Biochemist: A loop tyrosine, flanked by an aspartate and a phenylalanine, stands out at this site on a Solanales expansin. The binder is an antibody Fv.

Target: MAQPAWEKIGIYKGGIVPVLYKRVPCKKKHGVRFTINGRDYFELVLVSNVGGAGSVQSVQIKGSNTNWLTMSRNWGATFQSNAYLDGQSISFKVTTTDGVTKTFLNVVPSGWKFGQTFSSHTQF

Starting design: VH: QVQLQQSGPGLVKPSQTLSLTCTVAGGSSSFNYDLYSWIRQPAGKGLEWIGRIAGEGHSNYNPSLKSRVTISVDTSKNQFSLRLSSVTAEDTAVYYCARDSPDIRSFTPKTAVWGKGTTVTVSS VL: AIRMTQSPSSLSASVGDRVTITCQASQDISDRLNWYQQKPGKAPKLLIYVADRLQTGVPSRFSGSGFGTDFTFTISSLQPEDIATYYCQQRGSEHVTFGQGTKLEIK

This is the structural model for those sequences.
Amino acid sequence: MAQPAWEKIGIYKGGIVPVLYKRVPCKKKHGVRFTINGRDYFELVLVSNVGGAGSVQSVQIKGSNTNWLTMSRNWGATFQSNAYLDGQSISFKVTTTDGVTKTFLNVVPSGWKFGQTFSSHTQF
Amino acid sequence: QVQLQQSGPGLVKPSQTLSLTCTVAGGSSSFNYDLYSWIRQPAGKGLEWIGRIAGEGHSNYNPSLKSRVTISVDTSKNQFSLRLSSVTAEDTAVYYCARDSPDIRSFTPKTAVWGKGTTVTVSS
Amino acid sequence: AIRMTQSPSSLSASVGDRVTITCQASQDISDRLNWYQQKPGKAPKLLIYVADRLQTGVPSRFSGSGFGTDFTFTISSLQPEDIATYYCQQRGSEHVTFGQGTKLEIK
């Protein structure tokens, strides 16, 4: 599966960060990205720009005020949490289908809003 | 249609722990994708939210009750439970369980399904 | 915790009247307000969610409006079966609170 490449376009305070990507035969990779959709206590997180095998097996989510929580897959690389995470920084643990797990601490800052995409500096 | 079936004692002595269980039956919704709540209502009075739990195990409690409340899930039985410790006569009420299922397409909560209620009396 | 002030606490009206009930939140909750109907001896029933959306199966005479701190629930033409207590509920924070309720009676 060819993954869209997405470049970090900045850190926004309370704003919408547009998801920008292009289909490129690129020789370098950028970090794993997290798009936070939903409303209130309902989070749908798309995990994108995943290198290596490119397939996500499981995801855990953690708010700054929560323990690690196992997310439920909705489809593809979109995962759901029903934890209240507003106003909290958010971390992820992503396991790819080859069994590799990487941790993305506080990749989402506490000022996040639904609809935003956040890039990490970590890749598989 | 999803139905909520409540069980538990109607009479509890002061200083003991009130324990109620709610079983989610019917419907096509997955237990792990929803939120589950406990609400109570003293006779002739208004509704008081006790707390909620997500299917993934994350809970939030009314601050006035937090020191005495535990809400838990048993996903293998499609059940969630309320424990309220150190009860007094002020805990006499009808106790309701309830469920929310977010609409994935609009990200809007669509339904709260309510149990029929359990009348709990705290008396010597 | 967000306090919800619901007005009036009781209301008497005739069949066919327009009925209005208000809720005021102690802080901005955006559109995160629901309205419930509770008939004696029954569990509450959701009528309106996210301030102004009608729950499936609820008659169109029921409506809601508002944003921020001030919210209104309206019955455009009161029917005999609308005798109930009505509650607003805020979900704008991690803790949920209800208004104290409005008892609606038919004259």

How should I read the comparisons?

Structural biologist: Every structure and binding effect here is computed, and nothing is measured. HC and LC mark the antibody's heavy and light chains, each numbered sequentially; residues without a prefix, like that tyrosine, Y41, are the target's.

Biochemist: What does HC E56N do in CDR-H2?

Structural biologist: The mutant is predicted to bind far more weakly. HC E56 lies against L69 and S81 and hydrogen-bonds to S81 and the N82 backbone. Asparagine may be too short to do likewise, but the mutant cannot be placed reliably, so its contacts are unknown.

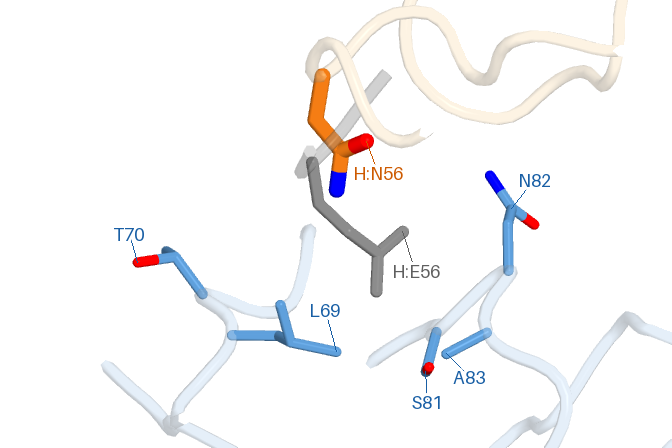
HC E56N near target L69, S81 and N82, with the old side chain gray, the new one orange and target residues blue. Throughout, dashed lines are the polar contacts of just the one model drawn; the text goes by what most predictions agree on, which may be fewer bonds.

Biochemist: And HC Y33L, in CDR-H1?

Structural biologist: It ranks worse than the start. Leucine keeps the packing with S72 and Q80 and the main-chain hydrogen bonds to Q80 and N82. It loses R73, including a hydrogen bond to that residue's backbone, presumably for lack of a polar tip.

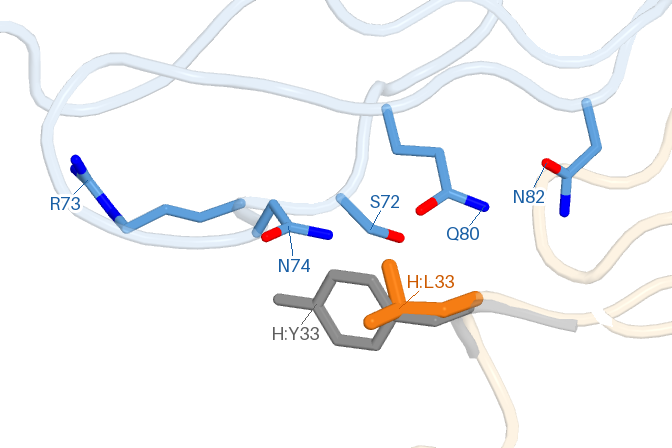
HC Y33L beside target S72, R73 and Q80, with the old binder superposed on the new pose.

Biochemist: How does HC D100N fare in CDR-H3?

Structural biologist: The modelled interaction gets stronger, making this the running best. A hydrogen bond to Y41 gives way to packing, and LC R91 also loses its bond to Y41. Meanwhile HC I104 gains L44 and N74, HC P109 reaches R39, and LC R32 no longer crowds the similarly charged R39. Removing the negative charge may let the loop settle better.

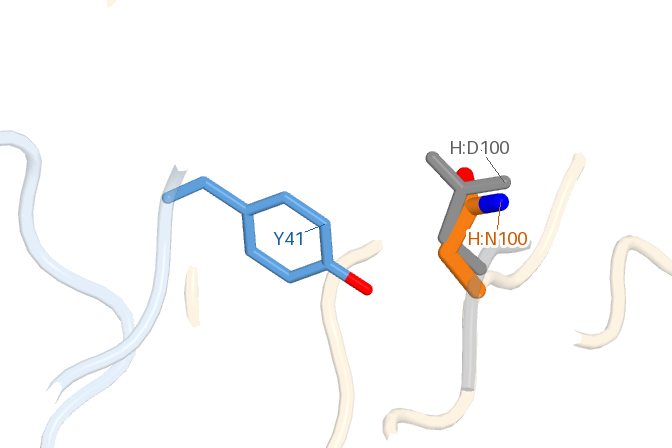
HC D100N next to target Y41.

Biochemist: With that carried forward, what about HC N60R in CDR-H2?

Structural biologist: The modelled interface deteriorates sharply. Asparagine only grazes Y84, and arginine finds no lasting partner. HC Y33, HC A54 and HC E56 lose their packing with R73, N82 and L69 respectively, suggesting that the long, charged side chain disturbs the wider fit.

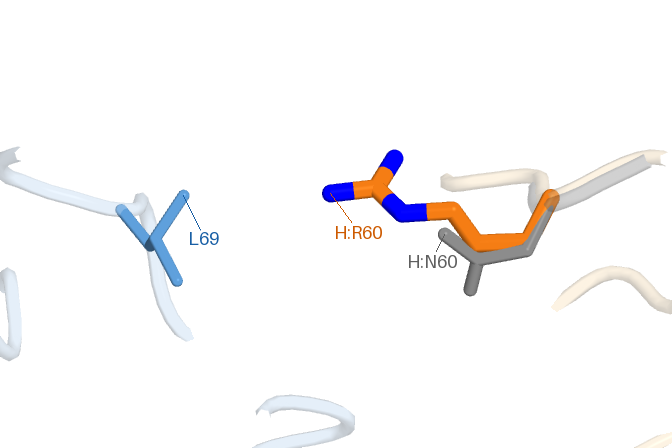
HC N60R and target L69, with the old binder superposed on the new pose.

Biochemist: What happens with an aromatic replacement, HC E56Y?

Structural biologist: This mutant is expected to be a much weaker binder. No dependable pose emerges to show what replaces the glutamate's bonds to S81 and N82. Together with the asparagine result, it suggests that this spot needs glutamate's particular reach and carboxylate.

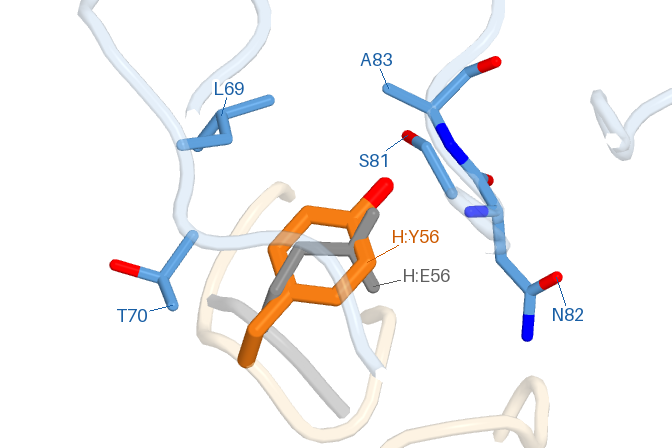
HC E56Y near target L69, S81 and N82, with the mutant laid onto the earlier pose.

Biochemist: Suppose HC Y33T comes with HC F107L and HC P109F in CDR-H3?

Structural biologist: That combination ranks far worse. HC T33 keeps only Q80, HC L107 moves from N37 and L44 to G38 and R39, and HC F109 retains Y41 and F42 but drops R39 and D40. New backbone bonds form to S72 and R39, while the bonds from HC E56 to S81 and HC D34 to N82 disappear. No single replacement can take the blame.

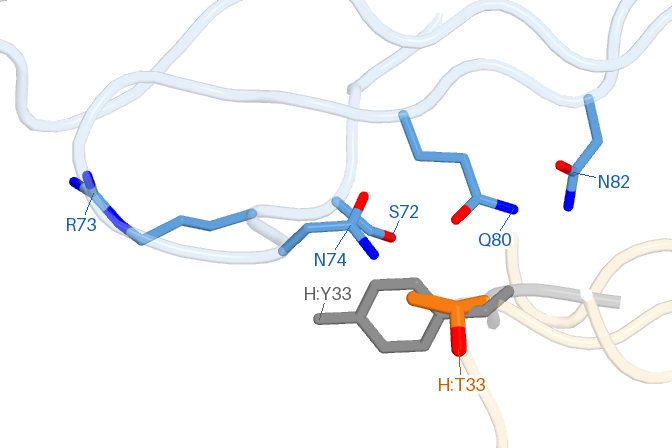
HC Y33T among target S72, R73, Q80 and N82.

Biochemist: And HC F107L alone?

Structural biologist: It is predicted to bind more tightly and becomes the running best. Phenylalanine rests on N37 and L44, whereas leucine merely brushes G38, R39, F42 and L44; HC P109 also lets go of R39. These thinner contacts don't explain the gain.

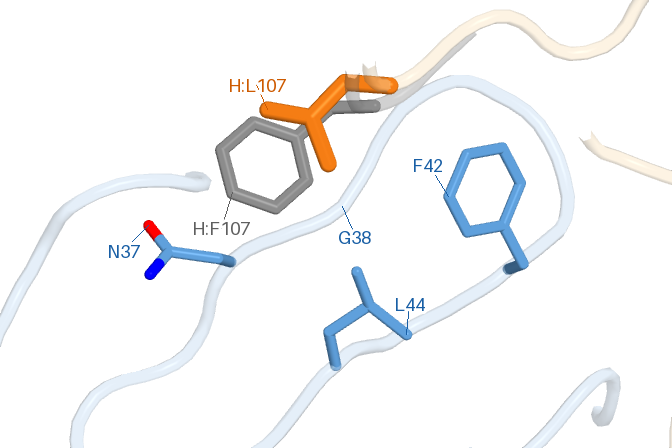
HC F107L with target N37, G38, F42 and L44.

Biochemist: How does HC Y33L behave on this new background?

Structural biologist: The modelled interaction again gets weaker. Packing with S72 and Q80 survives, but the hydrogen bond to the R73 backbone goes, as before. LC R32 also loses a bond to the D40 backbone.

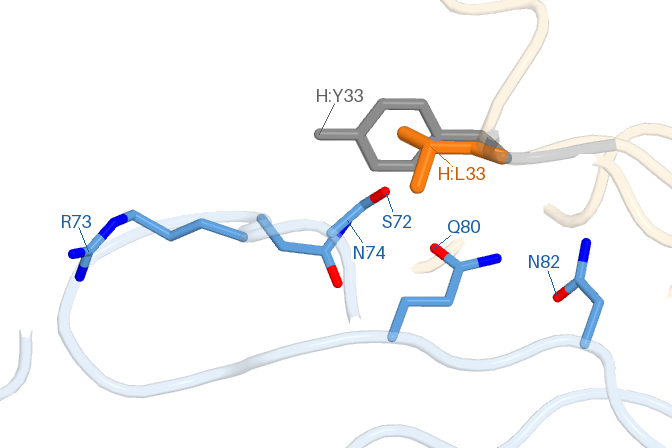
HC Y33L facing target S72, R73 and Q80.

Biochemist: What about LC S93L, in CDR-L3?

Structural biologist: Much weaker binding is predicted. Serine hardly reaches Y84, while leucine packs against both Y84 and D40. LC R32 gains a salt bridge to D40 and LC R91 a hydrogen bond to Y41, but HC N100 and HC P102 come off Y41, and HC D34 loses N82. The light chain's gains may come at the heavy chain's expense.

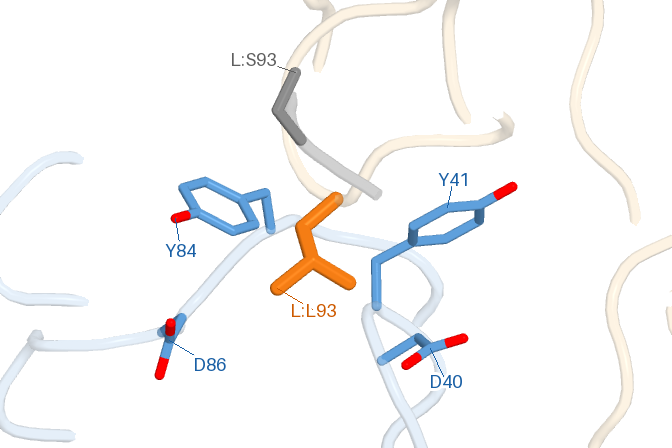
LC S93L near target D40, Y41 and Y84, with the old binder superposed on the new pose.

Biochemist: What does an amide do in CDR-H1, with HC Y33Q?

Structural biologist: It ranks about the same, so the running best keeps tyrosine. Glutamine reproduces the contacts, including the hydrogen bond to the R73 backbone that leucine cannot make. That bond therefore seems to matter more than the aromatic ring.

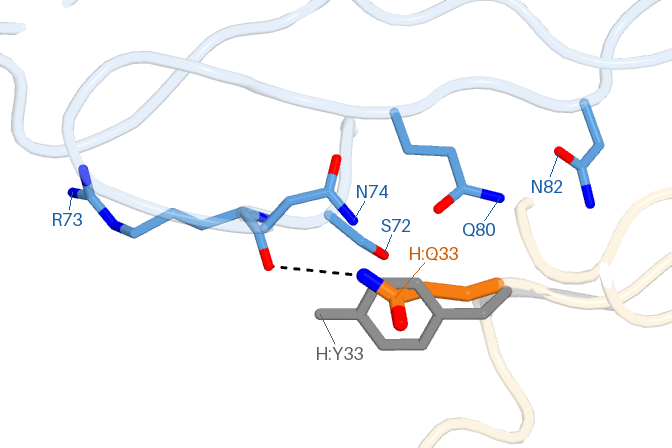
HC Y33Q alongside target S72, R73 and Q80.

Biochemist: And LC R91L in CDR-L3?

Structural biologist: This one is expected to be a weaker binder. In the running best, the arginine forms a salt bridge with D40. Leucine lies against Y41 instead, which HC N100 and HC P102 leave. The lost charge pair may contribute, although LC R32 picks up a bridge to D40.

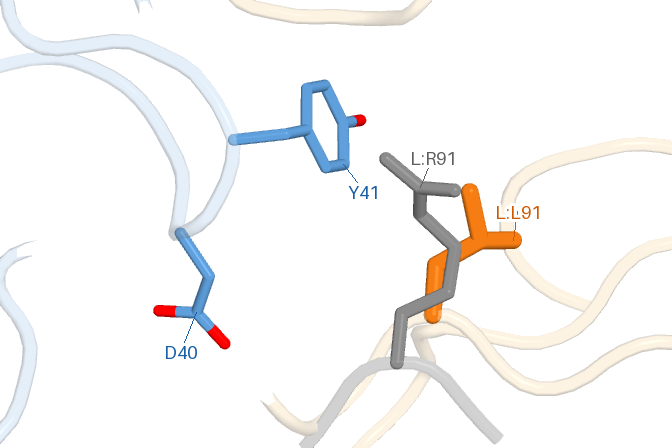
LC R91L beside target D40 and Y41.

Biochemist: What comes of combining HC L35S in CDR-H1 with LC S93L and LC E94K in CDR-L3?

Structural biologist: The modelled interface improves, and all three enter the running best. HC S35 gives up the leucine's packing with Y41 and just skims N82. LC L93 now bonds to Y41 through its main chain, and LC K94 lies against Y84 as the glutamate does. HC R52 gains Y41 and a bond to the N82 backbone, and LC R32 pairs with D40, though HC N100 and HC P102 leave Y41. Since LC S93L alone ranks far worse, its effect may depend on its companions, and the credit belongs to the set.

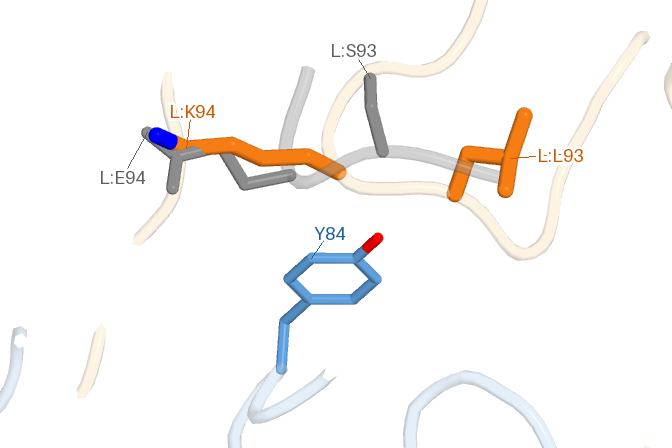
LC E94K and LC S93L with target Y84.

Biochemist: From there, what does HC I104Y do in CDR-H3?

Structural biologist: Predicted binding is essentially unchanged, and isoleucine stays. Tyrosine trades L44 for packing with F42 and a hydrogen bond to Q80, while HC D34 loses N82, and LC R91 and LC L93 lose Y41. Gains and losses plausibly cancel.

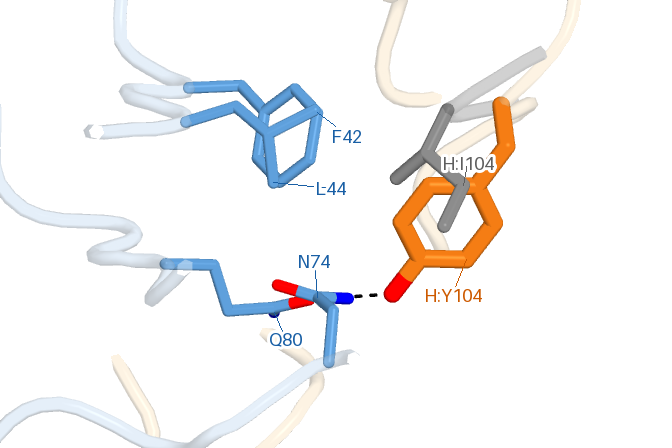
HC I104Y among target F42, L44, N74 and Q80.

Biochemist: How about HC D34H in CDR-H1?

Structural biologist: The mutant ranks roughly level with the running best and isn't kept. Aspartate's main-chain bond to N82 dwindles to a faint touch with histidine. Other contacts shift both ways, with HC P109 gaining Y41 and LC L93 losing it, so that bond to N82 appears dispensable here.

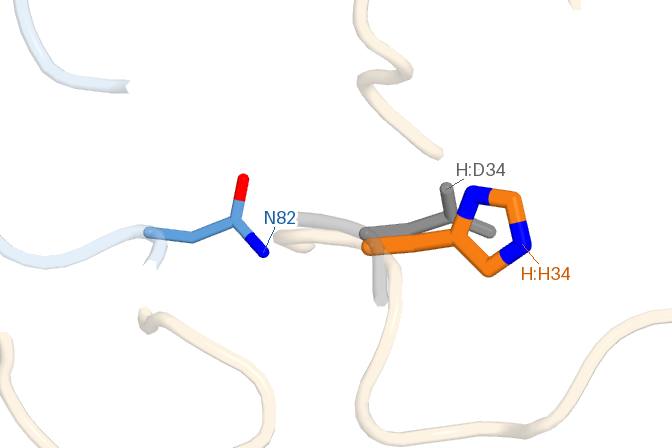
HC D34H next to target N82.

Biochemist: And HC P109V in CDR-H3, together with LC G92A and LC K94R in CDR-L3?

Structural biologist: That mutant is predicted to bind more weakly. Valine packs against D40 and F42, which proline only grazes; alanine brushes D86 in place of glycine's D40, Y41 and Y84; and arginine keeps lysine's contact with Y84. The contacts offer no clear cause, and the three effects can't be separated.

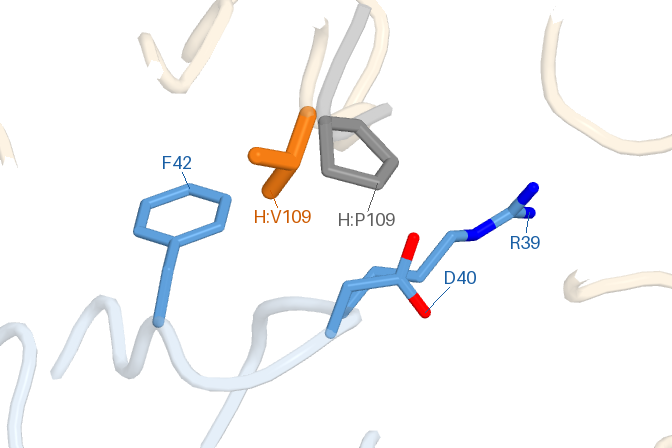
HC P109V near target R39, D40 and F42.

Biochemist: Which design is best overall?

Structural biologist: The one carrying HC L35S, HC D100N, HC F107L, LC S93L and LC E94K. It ranks far better than the start, and its interface is predicted with confidence.

Final design: VH: QVQLQQSGPGLVKPSQTLSLTCTVAGGSSSFNYDSYSWIRQPAGKGLEWIGRIAGEGHSNYNPSLKSRVTISVDTSKNQFSLRLSSVTAEDTAVYYCARNSPDIRSLTPKTAVWGKGTTVTVSS VL: AIRMTQSPSSLSASVGDRVTITCQASQDISDRLNWYQQKPGKAPKLLIYVADRLQTGVPSRFSGSGFGTDFTFTISSLQPEDIATYYCQQRGLKHVTFGQGTKLEIK

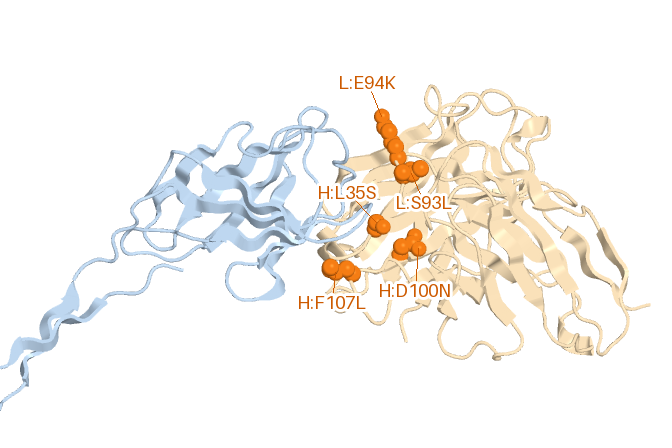
The whole final complex, with the target pale blue, the binder pale orange and side chains that differ from the start as orange spheres.

Biochemist: So what does this target want from a binder?

Structural biologist: The predictions favor two polar anchors: glutamate at HC 56, bonding to S81 and N82, and tyrosine or glutamine at HC 33, reaching the R73 backbone. In CDR-H3 they prefer neutral asparagine to aspartate at HC 100 and leucine to phenylalanine at HC 107, with nonpolar side chains covering F42 and L44. LC D31 and LC R32 supply opposite charges for R39 and D40, while HC R52, LC R91 and the LC L93 backbone surround Y41. HC S35, LC L93 and LC K94 are favored as a group.

They disfavor asparagine or tyrosine at HC 56, leucine at HC 33 or LC 91, arginine at HC 60, and LC S93L by itself. Extra packing at one position is a poor guide unless the rest of the modelled interface holds.